A tyrosine in a loop near the C terminus marked the site on this target, a transcriptional regulator from Pseudomonadota, possibly one domain of a longer protein. Around it lay leucines, prolines and several arginines.

Target sequence: MDLKTYLSEHSITQAAFAERLHVTQGAVSAWVGGRVPPIRVLQIEQATGGAVMRHELRPDLYPVESPAVAVA

The starting design, an 82-residue minibinder that met this surface with two helices: SKSKEEKLKAILEIIERDFRDEVAKIKAAMRAAAAAAGKGGGPPPAKKELATLIKELKQIQKDYPETVKDVLSTNEKALDAQ

Predicted structure:
């Protein structure tokens, strides 16, 4: 699922998510409304327990083929 | 292999540009937070925001090499599987 949907479905505020990742709320706001920096992609995936995947955050940088190929 | 190299180079250029843009945004936010914290007893959130931004900058500089490696490795494996 995308990050905006994740936060809405789990009733997590942008401020609460920012505290979880040790970033500013402004950073989370920018991610929801725009483009996630590459350096944040794995951190966000981990913070959501894999509900928001790296290829969903940055499909231009991560192939849809899935992170499972990268683990092998 | 020319097509593979061109694709990996393009991905690297995107990562490098996005990294520079993020650093620039963080540095601009740090300057704004520092100005707010220093002027007329700026609100406590401005000092907390500055400390968070310093941590962010240090963390992204630390994480950048691994991010590049992960993205390029993932794309190289996907291209090799074609």
């Amino acid at each position: 699922m995308d990050l905006k949907t994740y936060l809405s479905e789990h009733s997590i505020t942008q401020a609460a998510f920012a505290e979880r990742l040790h970033v500013t709320q402004g950073a989370v706001s920018a991610w929801v409304g725009g483009r996630v920096p590459p350096i944040r992609v794995l951190q966000i995936e981990q913070a959501t327990g894999g509900a928001v995947m790296r290829h969903e955050l940055r499909p231009d940088l991560y192939p849809v083929e899935s992170p499972a190929v990268a683990v092998a | 292999s020319k097509s593979k190299e061109e694709k990996l180079k393009a991905i690297l250029e995107i990562i490098e540009r996005d990294f520079r843009d993020e650093v620039a945004k963080i540095k601009a936010a740090m300057r704004a937070a520092a100005a707010a914290a220093g002027k007329g007893g700026g609100p406590p959130p401005a000092k907390k925001e500055l400390a968070t931004l310093i941590k962010e900058l240090k963390q992204i500089q630390k994480d950048y090499p691994e991010t590049v490696k992960d993205v390029l490795s993932t794309n190289e494996k996907a291209l090799d599987a074609q």

All structures and outcomes were computed rather than measured, each effect coming from a comparison of predicted complexes. Every mutant was built on the running best, initially the starting design, and judged against it. Edited residues always belong to the binder.

## Mutant 1: D18H/N75E

Asp18, on the first helix, formed salt bridges with target Arg35 and Arg58 and lay against Pro38. Asn75, on the second, hydrogen-bonded to the backbone of target Leu61 and touched Pro63. The pair brought a large predicted loss, with no reliable placement of the binder. Removing an acid from between two arginines may have been costly, as may putting one beside the loop backbone.

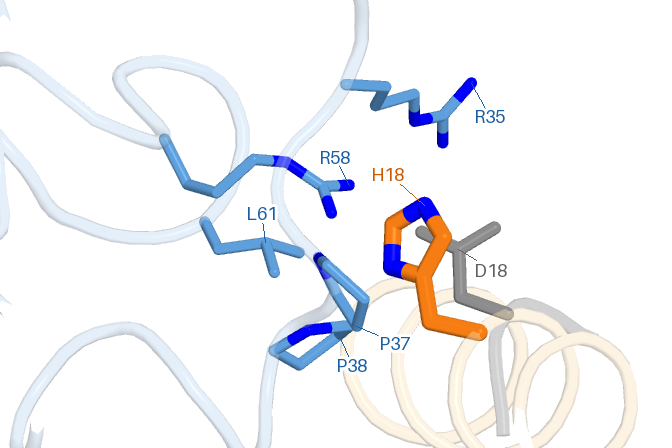
D18H laid onto the earlier pose near target Arg35, Pro38 and Arg58, with the old side chain gray, the new one orange and target residues blue. These views use one predicted model apiece and draw its polar contacts as dashes; the text follows the consensus of the predictions, so the two can differ.

## Mutant 2: I15V/K77R

Ile15 rested on target Pro38 and Leu61, while Lys77, late in the second helix, only grazed target Val69. This mutant outperformed the starting design in silico and became the running best. Val15 kept the same hydrophobic partners, and Arg77 formed a salt bridge with target Glu65. That bridge was a plausible cause, although neither edit was tested alone.

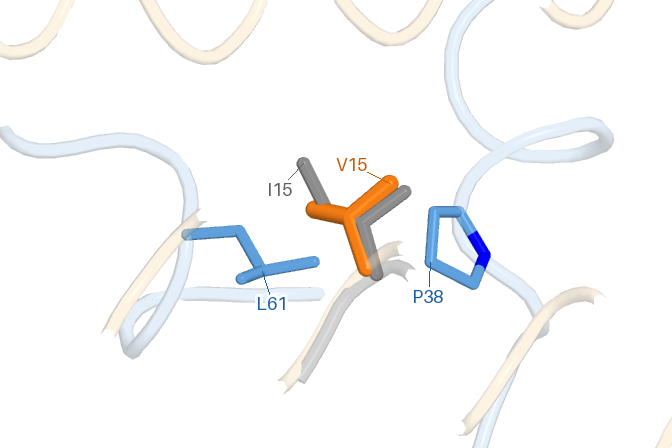
I15V beside target Pro38 and Leu61.

## Mutant 3: Y64I

Tyr64, midway along the second helix, brushed target Ile39. Its replacement was predicted to be harmful and was dropped. Ile64 also brushed Ile39, and binder Asp63 moved against that residue, but binder Val15 lost target Pro38 and binder Val71 lost target Leu61. The tyrosine may have helped position both helices.

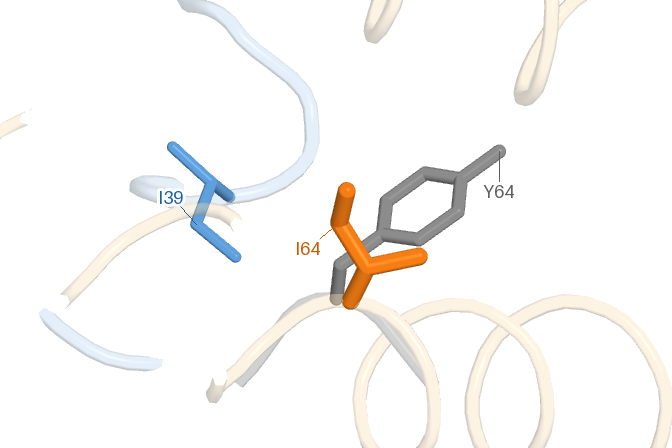
Y64I beside target Ile39.

## Mutant 4: R77W

Arg77 held the salt bridge to target Glu65. With tryptophan there, the design underperformed severely in silico and could not be docked with confidence. A bulky, neutral ring cannot pair with a carboxylate as arginine does, which probably contributed.

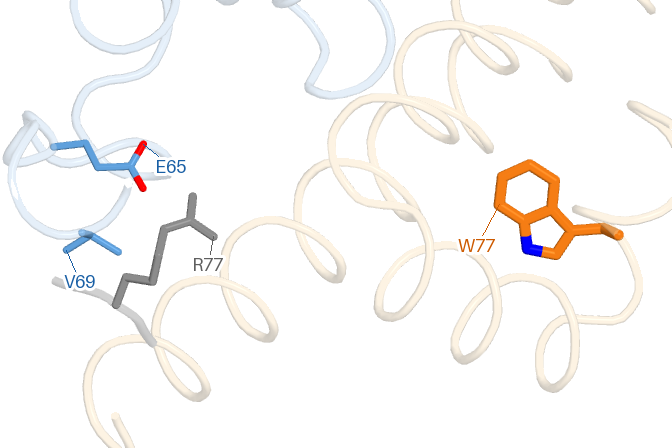
R77W laid onto the earlier pose near target Glu65 and Val69.

## Mutant 5: K55R

Lys55, on the second helix, had no lasting contact with the target. The edit was predicted to be harmless but no improvement, so it was not kept. Arg55 just reached target His22, apparently too lightly to matter.

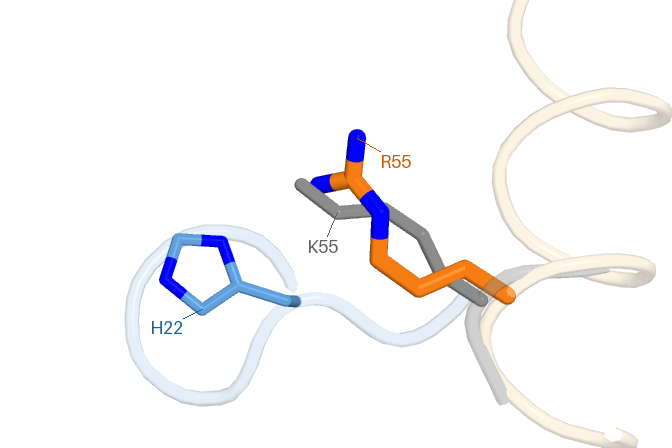
K55R near target His22.

## Mutant 6: D70Y

Asp70, on the second helix, sat against target Leu42 and Tyr62, hydrogen-bonding to the tyrosine and forming a salt bridge with target Arg54. A large predicted loss followed, and the binding arrangement became uncertain. The much longer tyrosine side chain may not have fitted this space.

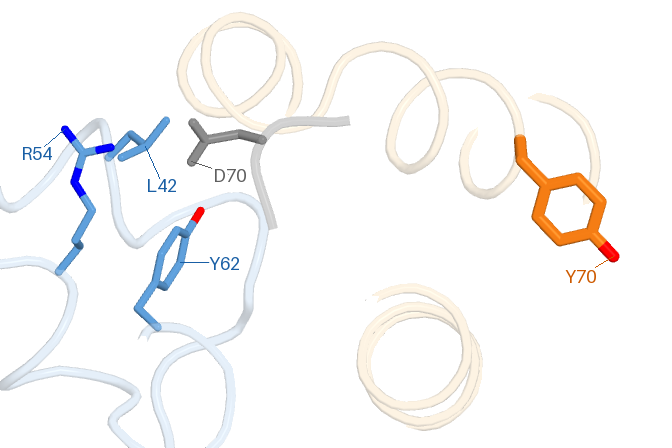
D70Y laid onto the earlier pose among target Leu42, Arg54 and Tyr62.

## Mutant 7: D70V/R77L

Asp70 made polar links to target Tyr62 and Arg54, and Arg77 to target Glu65. Making both hydrophobic was predicted to be very harmful, leaving no trustworthy model of the complex. Neither new side chain can form hydrogen bonds, so either edit could have been responsible.

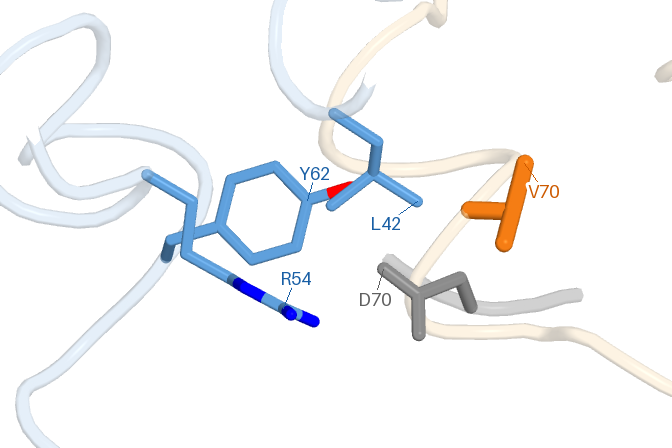
D70V laid onto the earlier pose among target Leu42, Arg54 and Tyr62.

## Mutant 8: D70W

Here the aspartate beside target Leu42, Arg54 and Tyr62 gave way to tryptophan. The mutant underperformed the running best by a wide margin in silico and had no dependable placement. As with tyrosine, excess bulk was a likely reason.

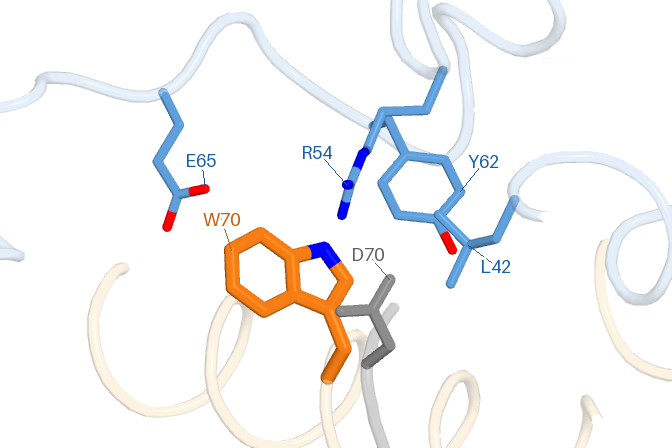
D70W laid onto the earlier pose near target Leu42, Arg54, Tyr62 and Glu65.

## Mutant 9: K48P/E56K

Both positions lay on the second helix. In the running best, Lys48 had no stable target partner, while Glu56 formed a salt bridge with target Arg40. The result was a predicted loss. Neither new residue held a contact, and binder Phe19 came away from target Ile39. Lysine may have been repelled by Arg40, or proline may have disturbed the helix.

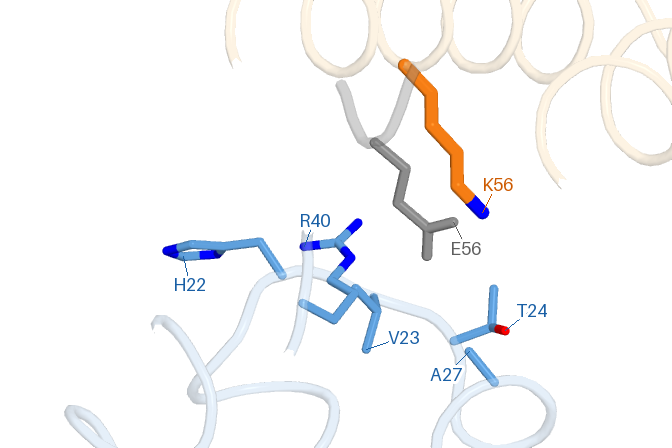
E56K near target Val23, Thr24 and Arg40.

## Mutant 10: D18A/E56D

Asp18 bridged target Arg35 and Arg58, and Glu56 paired with target Arg40. Together the edits were predicted to be highly harmful, and the binder found no convincing position. Alanine removed a charge, whereas aspartate only shortened an acid's reach. Losing Asp18 seemed the likelier cause, though it was not isolated.

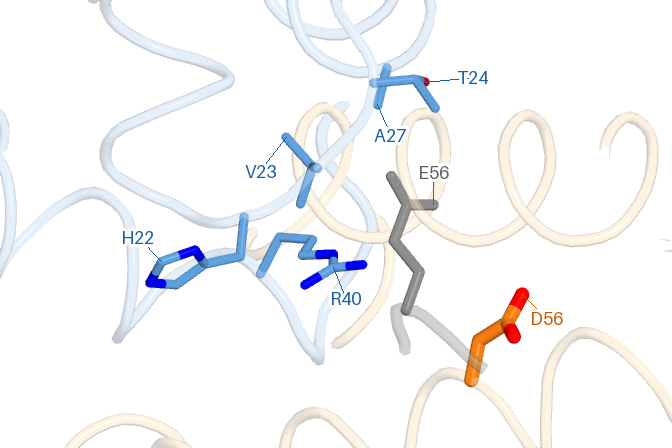
E56D laid onto the earlier pose near target Val23, Thr24 and Arg40.

## Mutant 11: E49M/D70N

Glu49, on the second helix, made no persistent target contact, while Asp70 engaged target Leu42, Arg54 and Tyr62. This combination gave a large predicted loss and an unreliable complex. Asparagine is close to aspartate in size, so crowding was unlikely. It may have given up the charge with nothing in return, but an effect of Met49 could not be excluded.

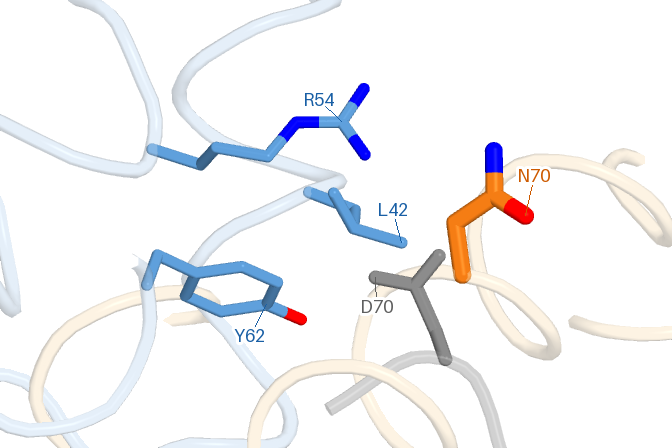
D70N laid onto the earlier pose among target Leu42, Arg54 and Tyr62.

## Mutant 12: D70H

Histidine replaced the aspartate that touched target Leu42, hydrogen-bonded to Tyr62 and paired with Arg54. This single edit was predicted to be helpful and was carried forward. His70 kept the packing on Leu42 and Tyr62 and the hydrogen bond, but not the salt bridge. Elsewhere, binder Phe19 lost target Ile39 and binder Asn75 lost target Pro63.

The contacts alone did not explain the gain. A compact polar ring may have filled the space better than aspartate or asparagine, without the bulk of tyrosine or tryptophan.

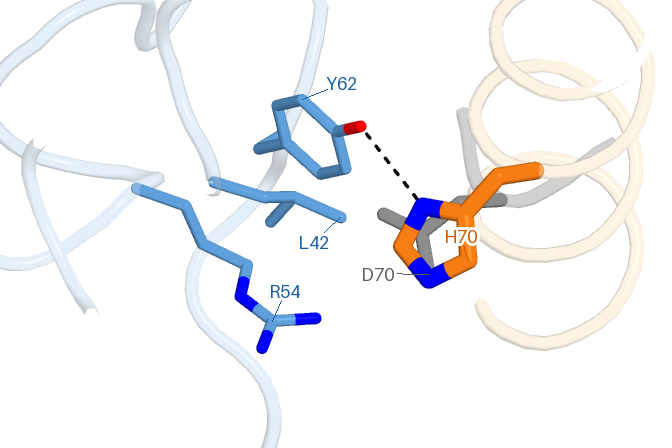
D70H among target Leu42, Arg54 and Tyr62.

## Mutant 13: E56M/D63L

In the running best, Glu56 now leaned on target Val23, and Asp63, two turns further along the helix, lightly touched target Gln43. The mutant underperformed heavily in silico, with no credible docking. Leucine may have been a poor neighbor for the polar glutamine, although the pair did not reveal which edit mattered.

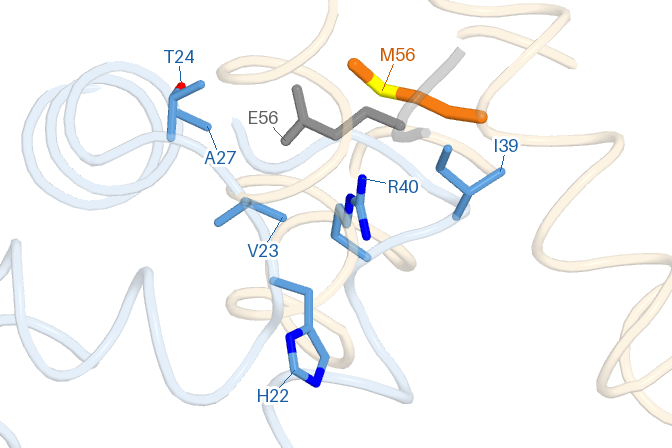
E56M laid onto the earlier pose near target Val23, Thr24, Ile39 and Arg40.

## Mutant 14: E22W/A81I

Glu22, on the first helix, lay against target Pro37, while Ala81, near the binder's end, had no regular target contact. Enlarging both produced a large predicted loss and left the binder's position unresolved. Tryptophan at an existing contact may have crowded the target, but it was not tested separately.

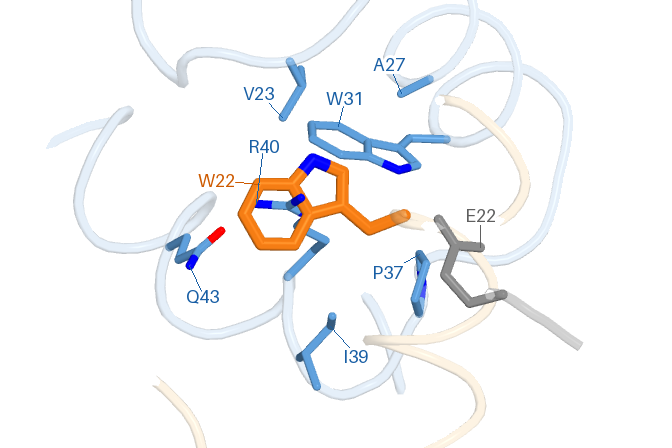
E22W laid onto the earlier pose near target Trp31, Pro37, Ile39 and Arg40.

## Mutant 15: E56M/I60A

Glu56 touched target Val23, and Ile60, one helical turn away, rested on target Ile39. This pair yielded a predicted gain and became the running best. Met56 lay against both Val23 and Thr24 of the target, while Ala60 only skimmed Ile39. Methionine's flexible, nonpolar chain probably suited that patch. Since mutant 13 also carried E56M, either D63L had caused that loss or methionine needed the room left by Ala60.

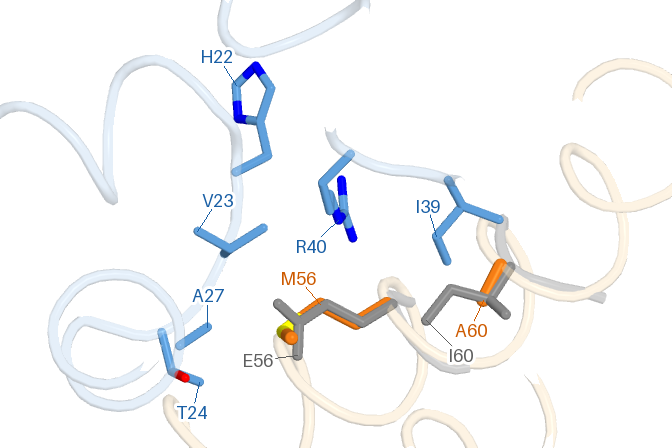
E56M and I60A near target Val23, Thr24, Ile39 and Arg40.

## Mutant 16: L12K/K55R

Neither Leu12, on the first helix, nor Lys55 was in sustained contact with the target. The edits were predicted to be harmless, with no real gain, and were set aside. Both new side chains also stayed clear of the target, which probably explained the unchanged result.

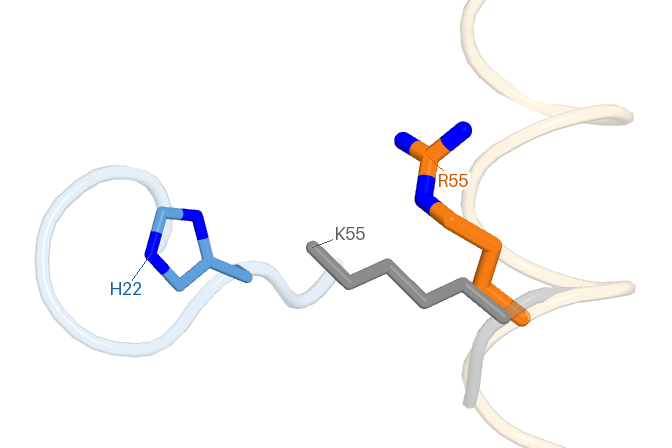
K55R near target His22.

## Mutant 17: T52I

Thr52, on the second helix, sat against target Val23 and Thr24. Isoleucine performed about equally in silico and was not adopted. It kept the same partners, suggesting that either branched side chain could cover this patch.

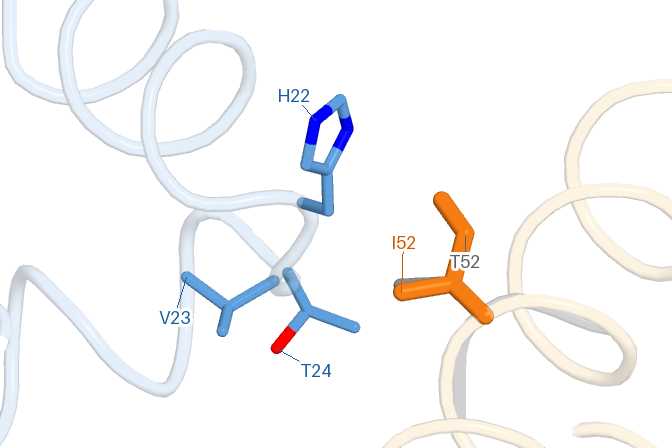
T52I near target His22, Val23 and Thr24.

## The resulting design

Mutant 15 was the best overall, carrying I15V/E56M/I60A/D70H/K77R. It far outperformed the starting design in silico, and its interface was predicted with confidence.

Final sequence: SKSKEEKLKAILEIVERDFRDEVAKIKAAMRAAAAAAGKGGGPPPAKKELATLIKMLKQAQKDYPETVKHVLSTNERALDAQ

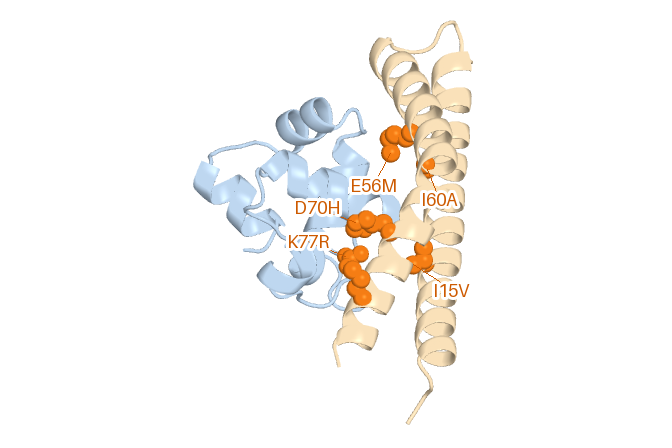
The whole final complex, with the target pale blue, the binder pale orange and side chains that differ from the start shown as orange spheres.

The predictions favored a hydrophobic center, with binder Ile14, Val15, Thr67 and Val71 covering target Pro38, Ile39, Leu61 and Tyr62. Beside it, position 70 did best with a compact polar ring that could touch target Leu42 and hydrogen-bond to Tyr62. A second patch, target Val23 and Thr24, was covered by binder Thr52, Leu53 and Met56, with methionine favored when accompanied by Ala60.

Around these patches, the models favored complementary polar groups: an acid at binder position 18 for target Arg35 and Arg58, and arginine at 77 for target Glu65. Binder Asn75 bonded to the backbone of target Leu61, and binder Asp63 to target Gln43. The evidence for positions 18, 63 and 75 came only from paired edits.

The predictions argued against tyrosine or tryptophan at 70, tryptophan at 77 and isoleucine in place of Tyr64. Less certainly, they disfavored lysine or aspartate at 56 and tryptophan at 22. Positions 12, 52 and 55 tolerated the edits tried, with no predicted benefit.